Interviewer: What chemical problem does this site pose?

Designer: The target, a DUF4288 domain-containing protein from Desulfobulbales, presents helices, strands and loops that mix greasy side chains with charged ones. Our binder, a nanobody, has to cover nonpolar surface while giving buried polar groups partners to replace water. All structures and binding outcomes here are computed, not measured.

Interviewer: The target sequence is: MNSYYFRLEVEPQVENPVIAHVSRAVAHAWVLSADIDEARNVAFRFLKSDHWEVTEEKDAYLLTPERIDELKTEELSHYQAAQSEGIHVKFYYWHRSE

The starting nanobody is: EVQLVESGGGLVKPGGSLRLSCAASGFTFSSYVMAWFRQAPGKEREFVSAITRSGFPFYARSVKGRFTISRDNAKNSLYLQMNSLRAEDTAVYYCAAVVLPVSIRYREDYDYWGQGTLVTVSS

The two are predicted to dock like this:
């Protein structure tokens, strides 16, 4: 099993309850999987099930031991959560102007 | 008034099964990410399982393969089927709900909580 990282730009689908006040988000996904394509499918299935549409894949890569060694404290905690649970996702939201 | 009411807890022998339910009211259930947390005596409340609005499940490693989370949006209900129960599963189990989580497994992200239902796994 390998650890993969994705940085995905997403927009709320019409049925997403936050559509009135969130215009877009970035989802950071750490995924434990056999290969990157399976990992991407897991991340995309999660996002679709939460009513997000992926609009752009900004980043996608294997977390090699060297990359793991370079992770800062917060990033390391997200990696470790995925190791424990198979997937970990963190969102950063952009709110609509009011 | 938002309410989450857990039920289905009880005393069960190791290897046994229980099904927990959480009845929700006072909010649009289908709009929420739902989760189960548990708290053993002397320990902090810990993540057990979560489920997205459309049914994508998450599990803590300690329960994966033994527990199954599900939701019925038409009945405003969340469920946890617990199989192959062990003594370490003994805890008060809490239902929780959130609309806009930063991270699904962090208890600090959850807006609403039930009162809990006790599960005791003992000979």
């Amino acid at each position: 099993m390998n650890s993969y990282y994705f940085r995905l730009e997403v927009e709320p689908q019409v049925e997403n309850p936050v559509i009135a006040h969130v215009s877009r988000a970035v989802a950071h996904a750490w995924v434990l999987s056999a290969d990157i394509d399976e990992a991407r499918n897991v991340a995309f299935r999660f996002l679709k099930s939460d009513h997000w549409e992926v609009t752009e894949e900004k980043d996608a890569y294997l977390l090699t031991p060297e990359r793991i060694d370079e992770l800062k404290t917060e990033e390391l905690s997200h990696y470790q959560a995925a190791q424990s649970e198979g997937i970990h996702v963190k969102f950063y939201y952009w709110h609509r102007s009011e | 008034e938002v309410q989450l009411v857990e039920s289905g807890g009880g005393l069960v022998k190791p290897g046994g099964s229980l099904r927990l339910s959480c009845a929700a009211s006072g909010f649009t259930f289908s709009s929420y990410v739902m989760a189960w947390f548990r708290q053993a005596p002397g320990k902090e409340r810990e993540f057990v399982s979560a489920i997205t609005r459309s049914g994508f499940p998450f599990y803590a490693r300690s329960v994966k393969g033994r527990f199954t989370i599900s939701r019925d949006n038409a009945k405003n209900s969340l469920y946890l089927q617990m199989n192959s129960l062990r003594a370490e599963d003994t805890a008060v189990y809490y239902c929780a709900a959130v609309v806009l989580p930063v991270s699904i497994r962090y208890r600090e992200d959850y807006d609403y909580w039930g009162q809990g239902t006790l599960v005791t796994v003992s000979s």

Numbering runs sequentially along each chain, without an antibody scheme, and each mutant is compared with the template, the best design so far. Does Pro101→Ser in the binder's CDR3 loop push affinity up or down?

Designer: Down, by prediction. The backbone of Pro101 hydrogen-bonds to target Tyr93. Serine could offer the same backbone oxygen, so I suspect the proline ring helps hold the loop in shape, but the mutant has no reliable modelled position.

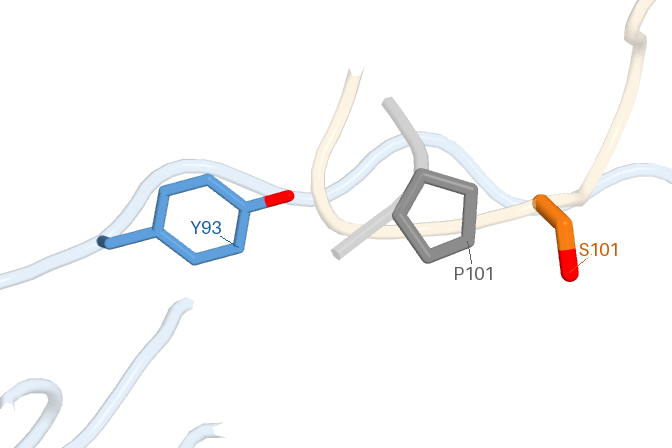
Pro101→Ser beside target Tyr93, with the old side chain gray, the new one orange and the target blue. Dashes in these pictures mark polar contacts in a single prediction; the description keeps to bonds found in a majority of the models.

Interviewer: Would Phe56→Tyr in CDR2 bind better or worse than the template?

Designer: Worse, the prediction says. Phe56 lies against Arg45, Phe46 and Ser49 on a target helix. Tyrosine adds a hydroxyl that may be costly to bury there, though its placement is uncertain.

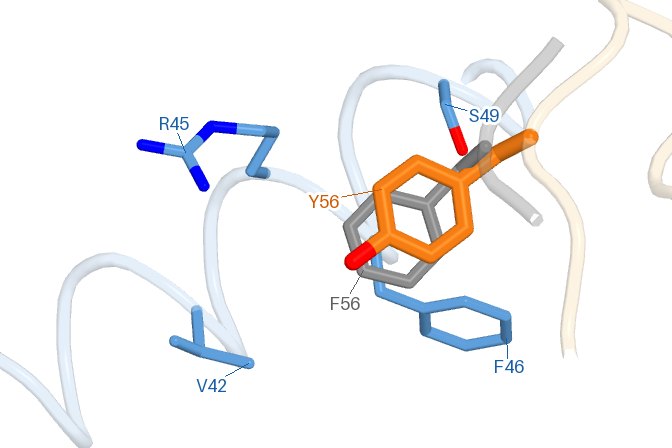
Phe56→Tyr with target Val42, Arg45, Phe46 and Ser49.

Interviewer: Your verdict on Tyr106→Phe in CDR3?

Designer: Detrimental, as computed. Tyr106 rests against target His88. Phenylalanine keeps the ring, which suggests the hydroxyl contributes, but without a dependable mutant structure the contacts don't explain how.

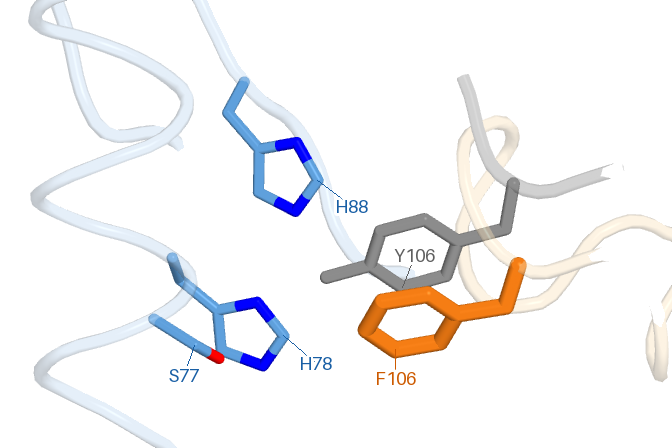
Tyr106→Phe with target Ser77, His78 and His88.

Interviewer: Would Arg53→Trp + Phe56→Leu, both in CDR2, tighten or loosen the grip?

Designer: Loosen it, in the model. Arg53 forms a salt bridge with target Asp50 and touches Pro17 and His51. Tryptophan gives up that charge, while leucine takes an aromatic ring away from the target helix. The mutant's docking is unresolved, and I can't divide the blame.

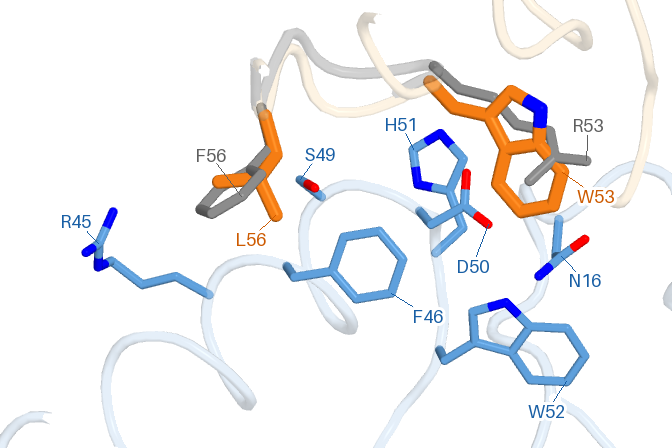
Arg53→Trp + Phe56→Leu laid onto the template's pose, near target Arg45, Phe46, Asp50 and His51.

Interviewer: Does Val33→Asp in CDR1 raise or lower affinity?

Designer: It lowers predicted affinity. Val33 only grazes target Asp50. The new complex is uncertain, but setting one carboxylate beside another plausibly causes repulsion.

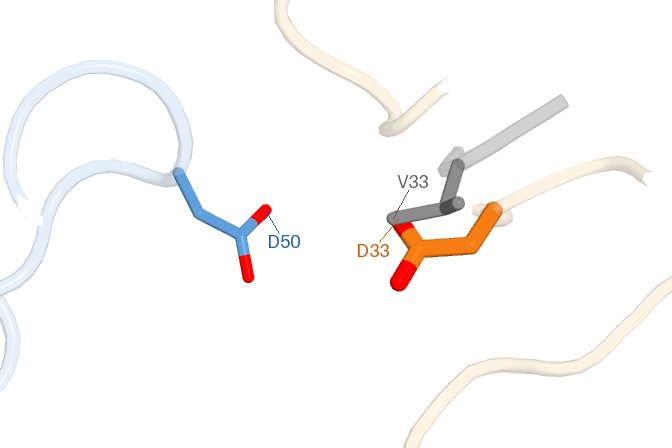
Val33→Asp beside target Asp50.

Interviewer: Is Ser31→Asp + Val33→Ile, both in CDR1, better or worse?

Designer: Better in predicted binding, so this becomes the template. Asp31 touches target Pro17 as serine did, while Ile33 makes fuller contact with target Asp50 than valine managed. Its extra carbon may fill a gap without adding charge, but the substitutions come together, so neither gets sole credit.

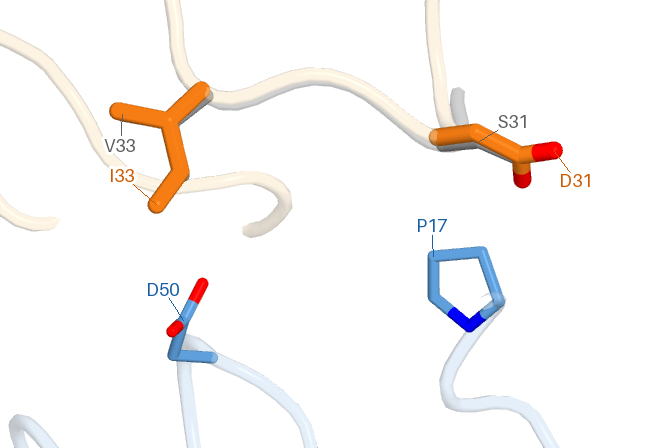
Ser31→Asp + Val33→Ile with target Pro17 and Asp50.

Interviewer: What's the verdict on Arg53→Tyr?

Designer: Strongly detrimental, by prediction. Tyrosine could in principle lean on target Pro17 and His51, but it cannot replace arginine's salt bridge to Asp50. That is my inference, since the model finds no convincing arrangement.

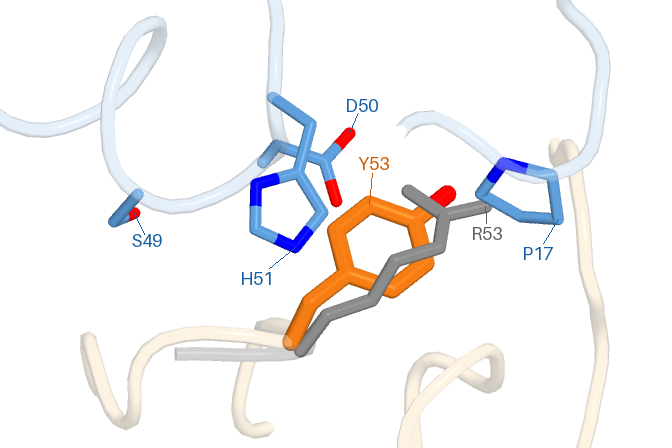
Arg53→Tyr laid onto the template's pose, with target Pro17, Ser49, Asp50 and His51.

Interviewer: Would Arg53→Thr + Ser103→Leu tighten the hold or loosen it?

Designer: Loosen it greatly, as modelled. Threonine is short and neutral, so it cannot pair with target Asp50 as arginine does. In CDR3, Ser103 just brushes target His88 and Val89, and leucine adds bulk there. With the complex poorly defined, either change could contribute.

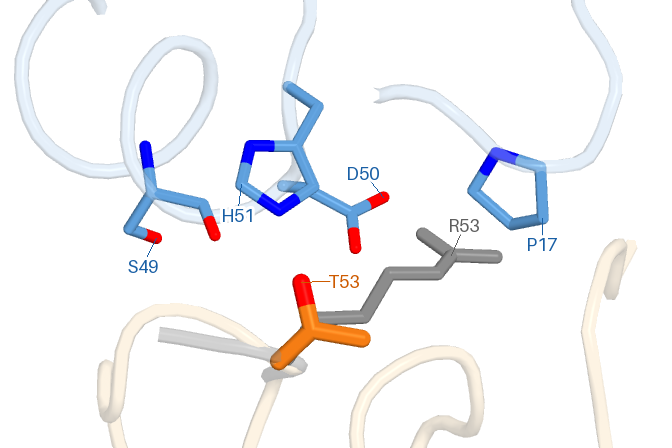
Arg53→Thr laid onto the template's pose, with target Pro17, Ser49, Asp50 and His51.

Interviewer: Does Val99→Ile + Leu100→Ile in CDR3 move affinity up or down?

Designer: Far down, in the prediction. Leu100 nestles against target Val18, Val22 and Tyr93, while Val99 skims Pro17 and Val18. Both positions stay greasy, so shape is the likely problem: isoleucine is larger than valine and branches nearer the backbone than leucine. No trustworthy structure shows which matters.

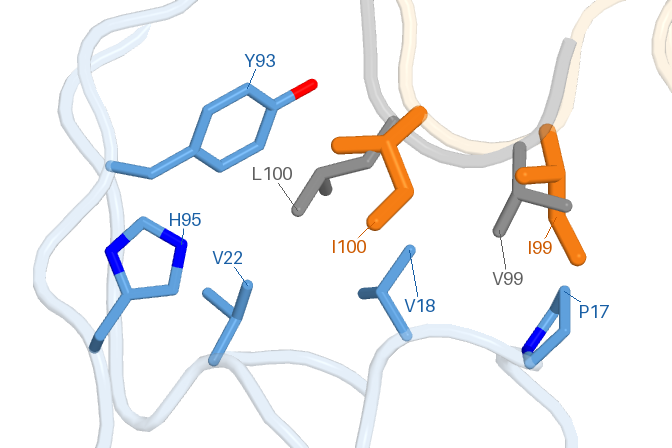
Val99→Ile + Leu100→Ile with target Pro17, Val18, Val22 and Tyr93.

Interviewer: Would Val102→Tyr, further along that loop, bind better or worse?

Designer: Worse, as computed. Val102 lies against target Lys90 and shares a backbone hydrogen bond with Phe91. Tyrosine keeps the bond but contacts target Tyr93 in place of Lys90. A compact side chain seems to fit this strand better.

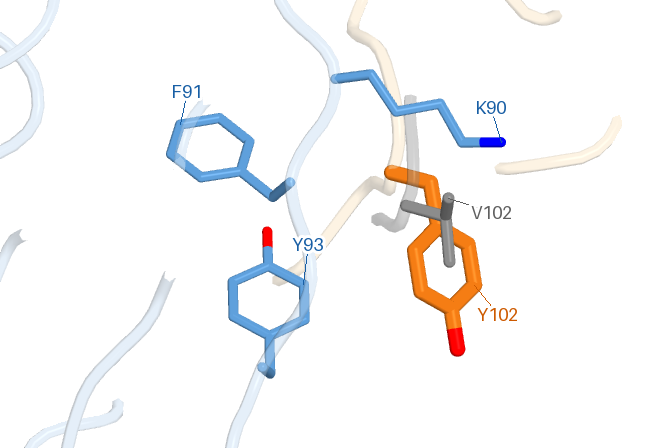
Val102→Tyr with target Lys90, Phe91 and Tyr93.

Interviewer: How do you judge Asp31→Ser + Ser54→Asn?

Designer: Detrimental to predicted binding. The first substitution restores serine beside target Pro17. The second enlarges a CDR2 residue that hydrogen-bonds to the backbone of target Ser49 through both its own backbone and its hydroxyl. Asparagine may crowd that spot, but the geometry is uncertain and the reversion could also matter.

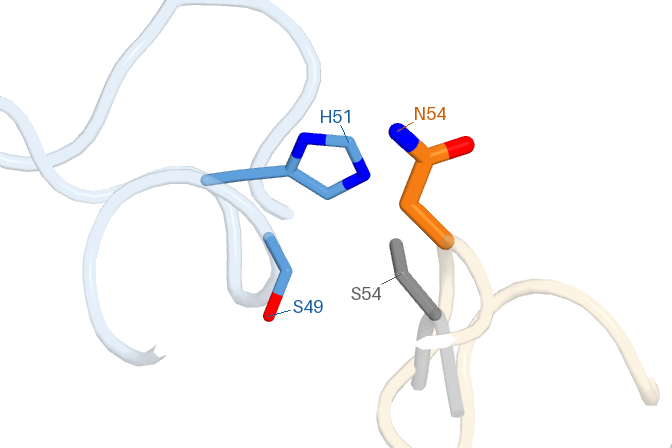
Ser54→Asn with target Ser49 and His51.

Interviewer: Tighter or looser with Phe56→Glu?

Designer: Much looser, the model suggests, and no clear binding mode emerges. Target Arg45 might look like a partner for glutamate, but the binder's ring also covers Phe46 and Ser49. Trading that nonpolar cover for a charge probably costs more than any ion pair returns.

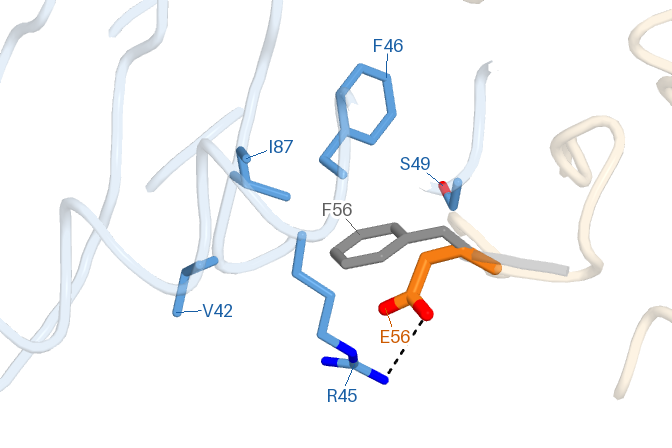
Phe56→Glu with target Val42, Arg45, Phe46, Ser49 and Ile87.

Interviewer: Does Ser54→Gly send affinity up or down?

Designer: Up, by prediction, and it joins the template. Glycine gives up serine's side-chain contacts with target Ser49 but keeps the bond between their backbones. Next door, binder Arg53 gains a hydrogen bond from its backbone to target Asp50. Glycine's small size and flexibility may let the loop settle more favorably, so a side-chain hydrogen bond isn't always worth keeping.

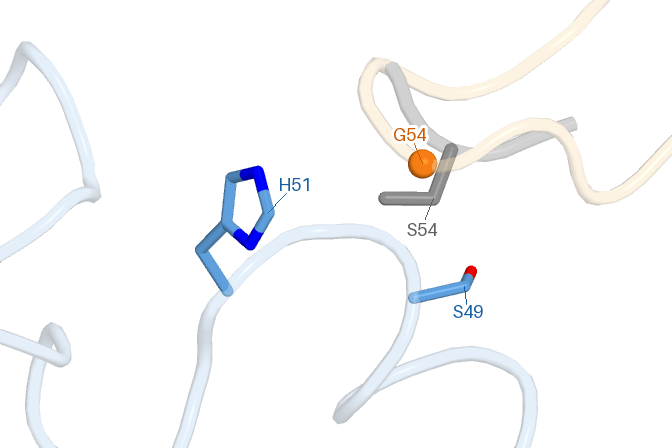
Ser54→Gly with target Ser49 and His51.

Interviewer: Would Thr52→Asp in CDR2 fare better or worse?

Designer: Far worse in computed binding. Thr52 touches target Phe46 and Asp50 and hydrogen-bonds to Ser49. The mutant can't be placed reliably, but aspartate would remove a methyl group and bring negative charge near Asp50, the same difficulty I suspect at binder position 33.

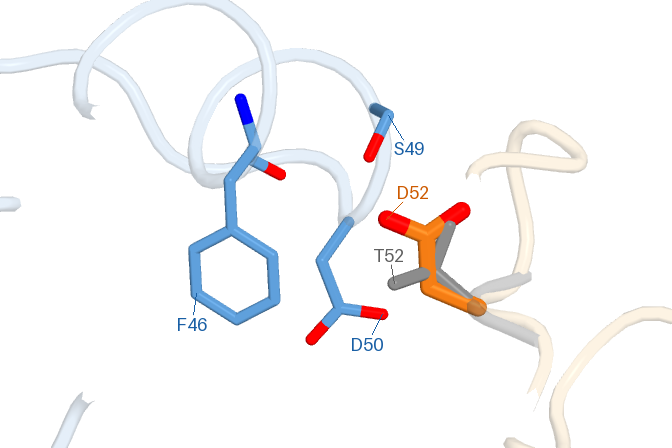
Thr52→Asp laid onto the template's pose, with target Phe46, Ser49 and Asp50.

Interviewer: Your verdict on Phe58→Leu, also in CDR2?

Designer: Strongly beneficial, as predicted, and it is carried forward. Phe58 contacts target Phe46 and Ile87. Leucine keeps only Phe46, but binder Ile104 in CDR3 now reaches that ring too. The smaller side chain may let both loops close around it, which is a reason to look beyond the substituted residue's own contacts.

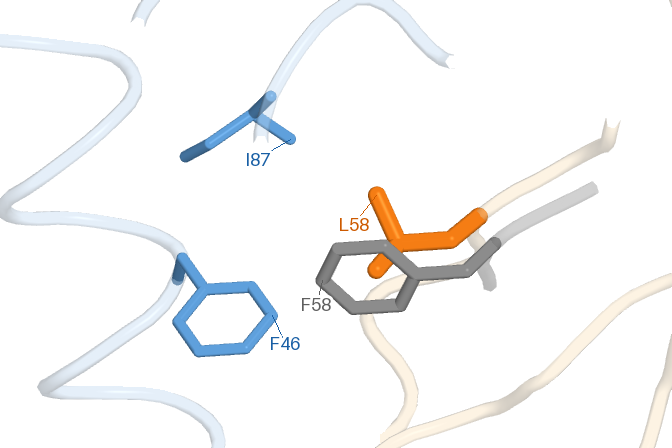
Phe58→Leu with target Phe46 and Ile87.

Interviewer: Would Gly54→His tighten or loosen the grip?

Designer: Loosen it sharply, in the model. Histidine keeps the backbone bond to target Ser49 and adds contact with Ser49 and His51, yet binder Arg53 loses its backbone bond to Asp50. That supports the idea that bulk here keeps the loop from seating.

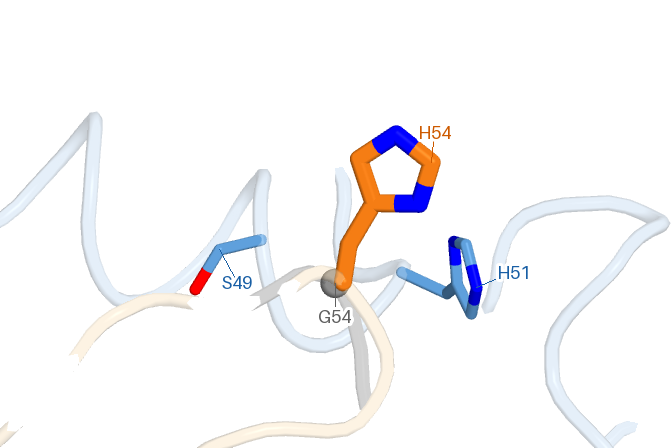
Gly54→His with target Ser49 and His51.

Interviewer: On this template, does Tyr106→Phe push affinity up or down?

Designer: Down again, by prediction. The ring leaves target His88 and only grazes His78, and binder Ser103 loses its hydrogen bond to the backbone of target Val89. The hydroxyl may help position this stretch of CDR3 along the strand.

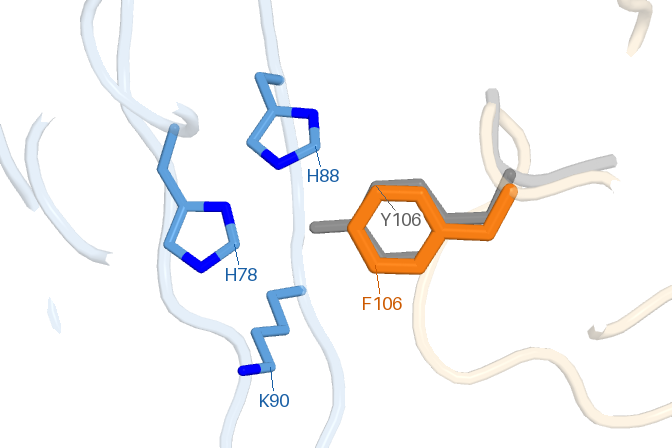
Tyr106→Phe with target His78, His88 and Lys90.

Interviewer: Would Ile104→Phe + Arg105→Tyr in CDR3 bind better or worse?

Designer: Worse, as modelled. Position 104 still touches target Phe46. Tyr105 keeps contact with target Glu85 and His88 and hydrogen-bonds to Glu85 and the Ile87 backbone, but arginine's salt bridge to Glu85 and its contact with Ala81 disappear. Binder Tyr106 also comes off His88. Lost charge pairing is a plausible cause, though neither substitution is seen alone.

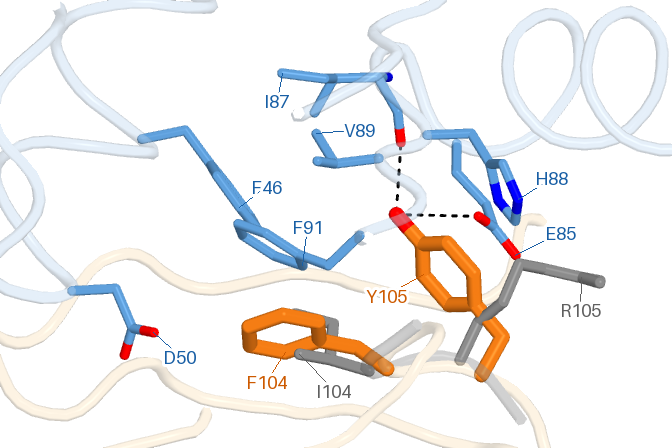
Ile104→Phe + Arg105→Tyr with target Phe46, Glu85, Ile87 and His88.

Interviewer: What's your call on Arg53→Asn?

Designer: Strongly detrimental to predicted binding. Asparagine still touches target His51 but loses Pro17, along with both the salt bridge and the backbone bond to Asp50. Binder Thr52 also slips off Asp50, and a new contact between binder Val99 and Pro17 doesn't compensate. As with the other replacements here, arginine's combination of reach and charge seems to be missed.

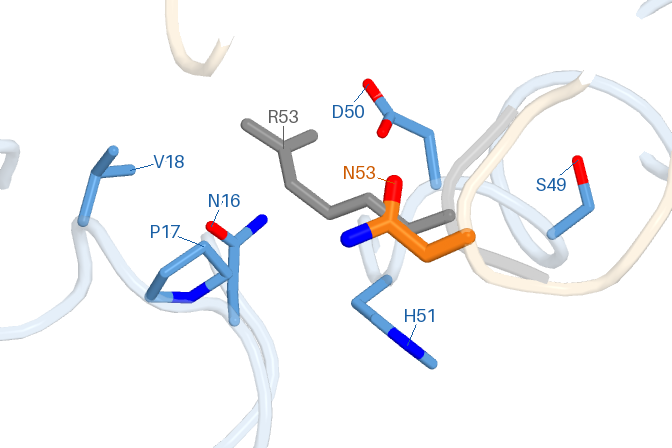
Arg53→Asn with target Pro17, Ser49, Asp50 and His51.

Interviewer: Which design ranks highest overall?

Designer: The one carrying Ser31→Asp + Val33→Ile + Ser54→Gly + Phe58→Leu. It is predicted to bind far better than the start, with a confidently modelled interface.

Its sequence is: EVQLVESGGGLVKPGGSLRLSCAASGFTFSDYIMAWFRQAPGKEREFVSAITRGGFPLYARSVKGRFTISRDNAKNSLYLQMNSLRAEDTAVYYCAAVVLPVSIRYREDYDYWGQGTLVTVSS

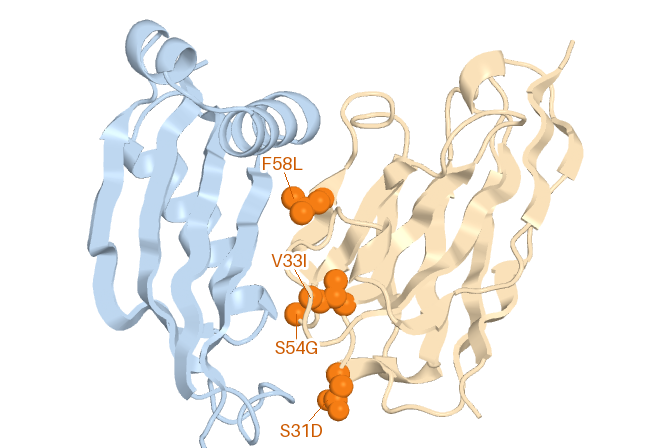
The final complex, with the target pale blue, the binder pale orange and side chains that differ from the start as orange spheres.

Interviewer: So what does this target want from a binder?

Designer: The predictions favor arginine at binder position 53, facing target Asp50, and, less certainly, at 105, facing Glu85. Around target Phe46 they favor fitted nonpolar cover from the binder's Phe56, Leu58 and Ile104, with Thr52 alongside and Gly54 bonding to the backbone of target Ser49. In CDR1, Asp31 and Ile33 are favored as a pair.

In CDR3, they favor keeping Leu100 against the target's valines, Pro101 and a compact Val102 bonded through their backbones to the strand, and Tyr106 beside target His88.

They argue against acids at binder positions 33 and 52 near target Asp50, added polarity at 56, bulk at 54 or 102, and removing the hydroxyl at 106 or the charge at 53.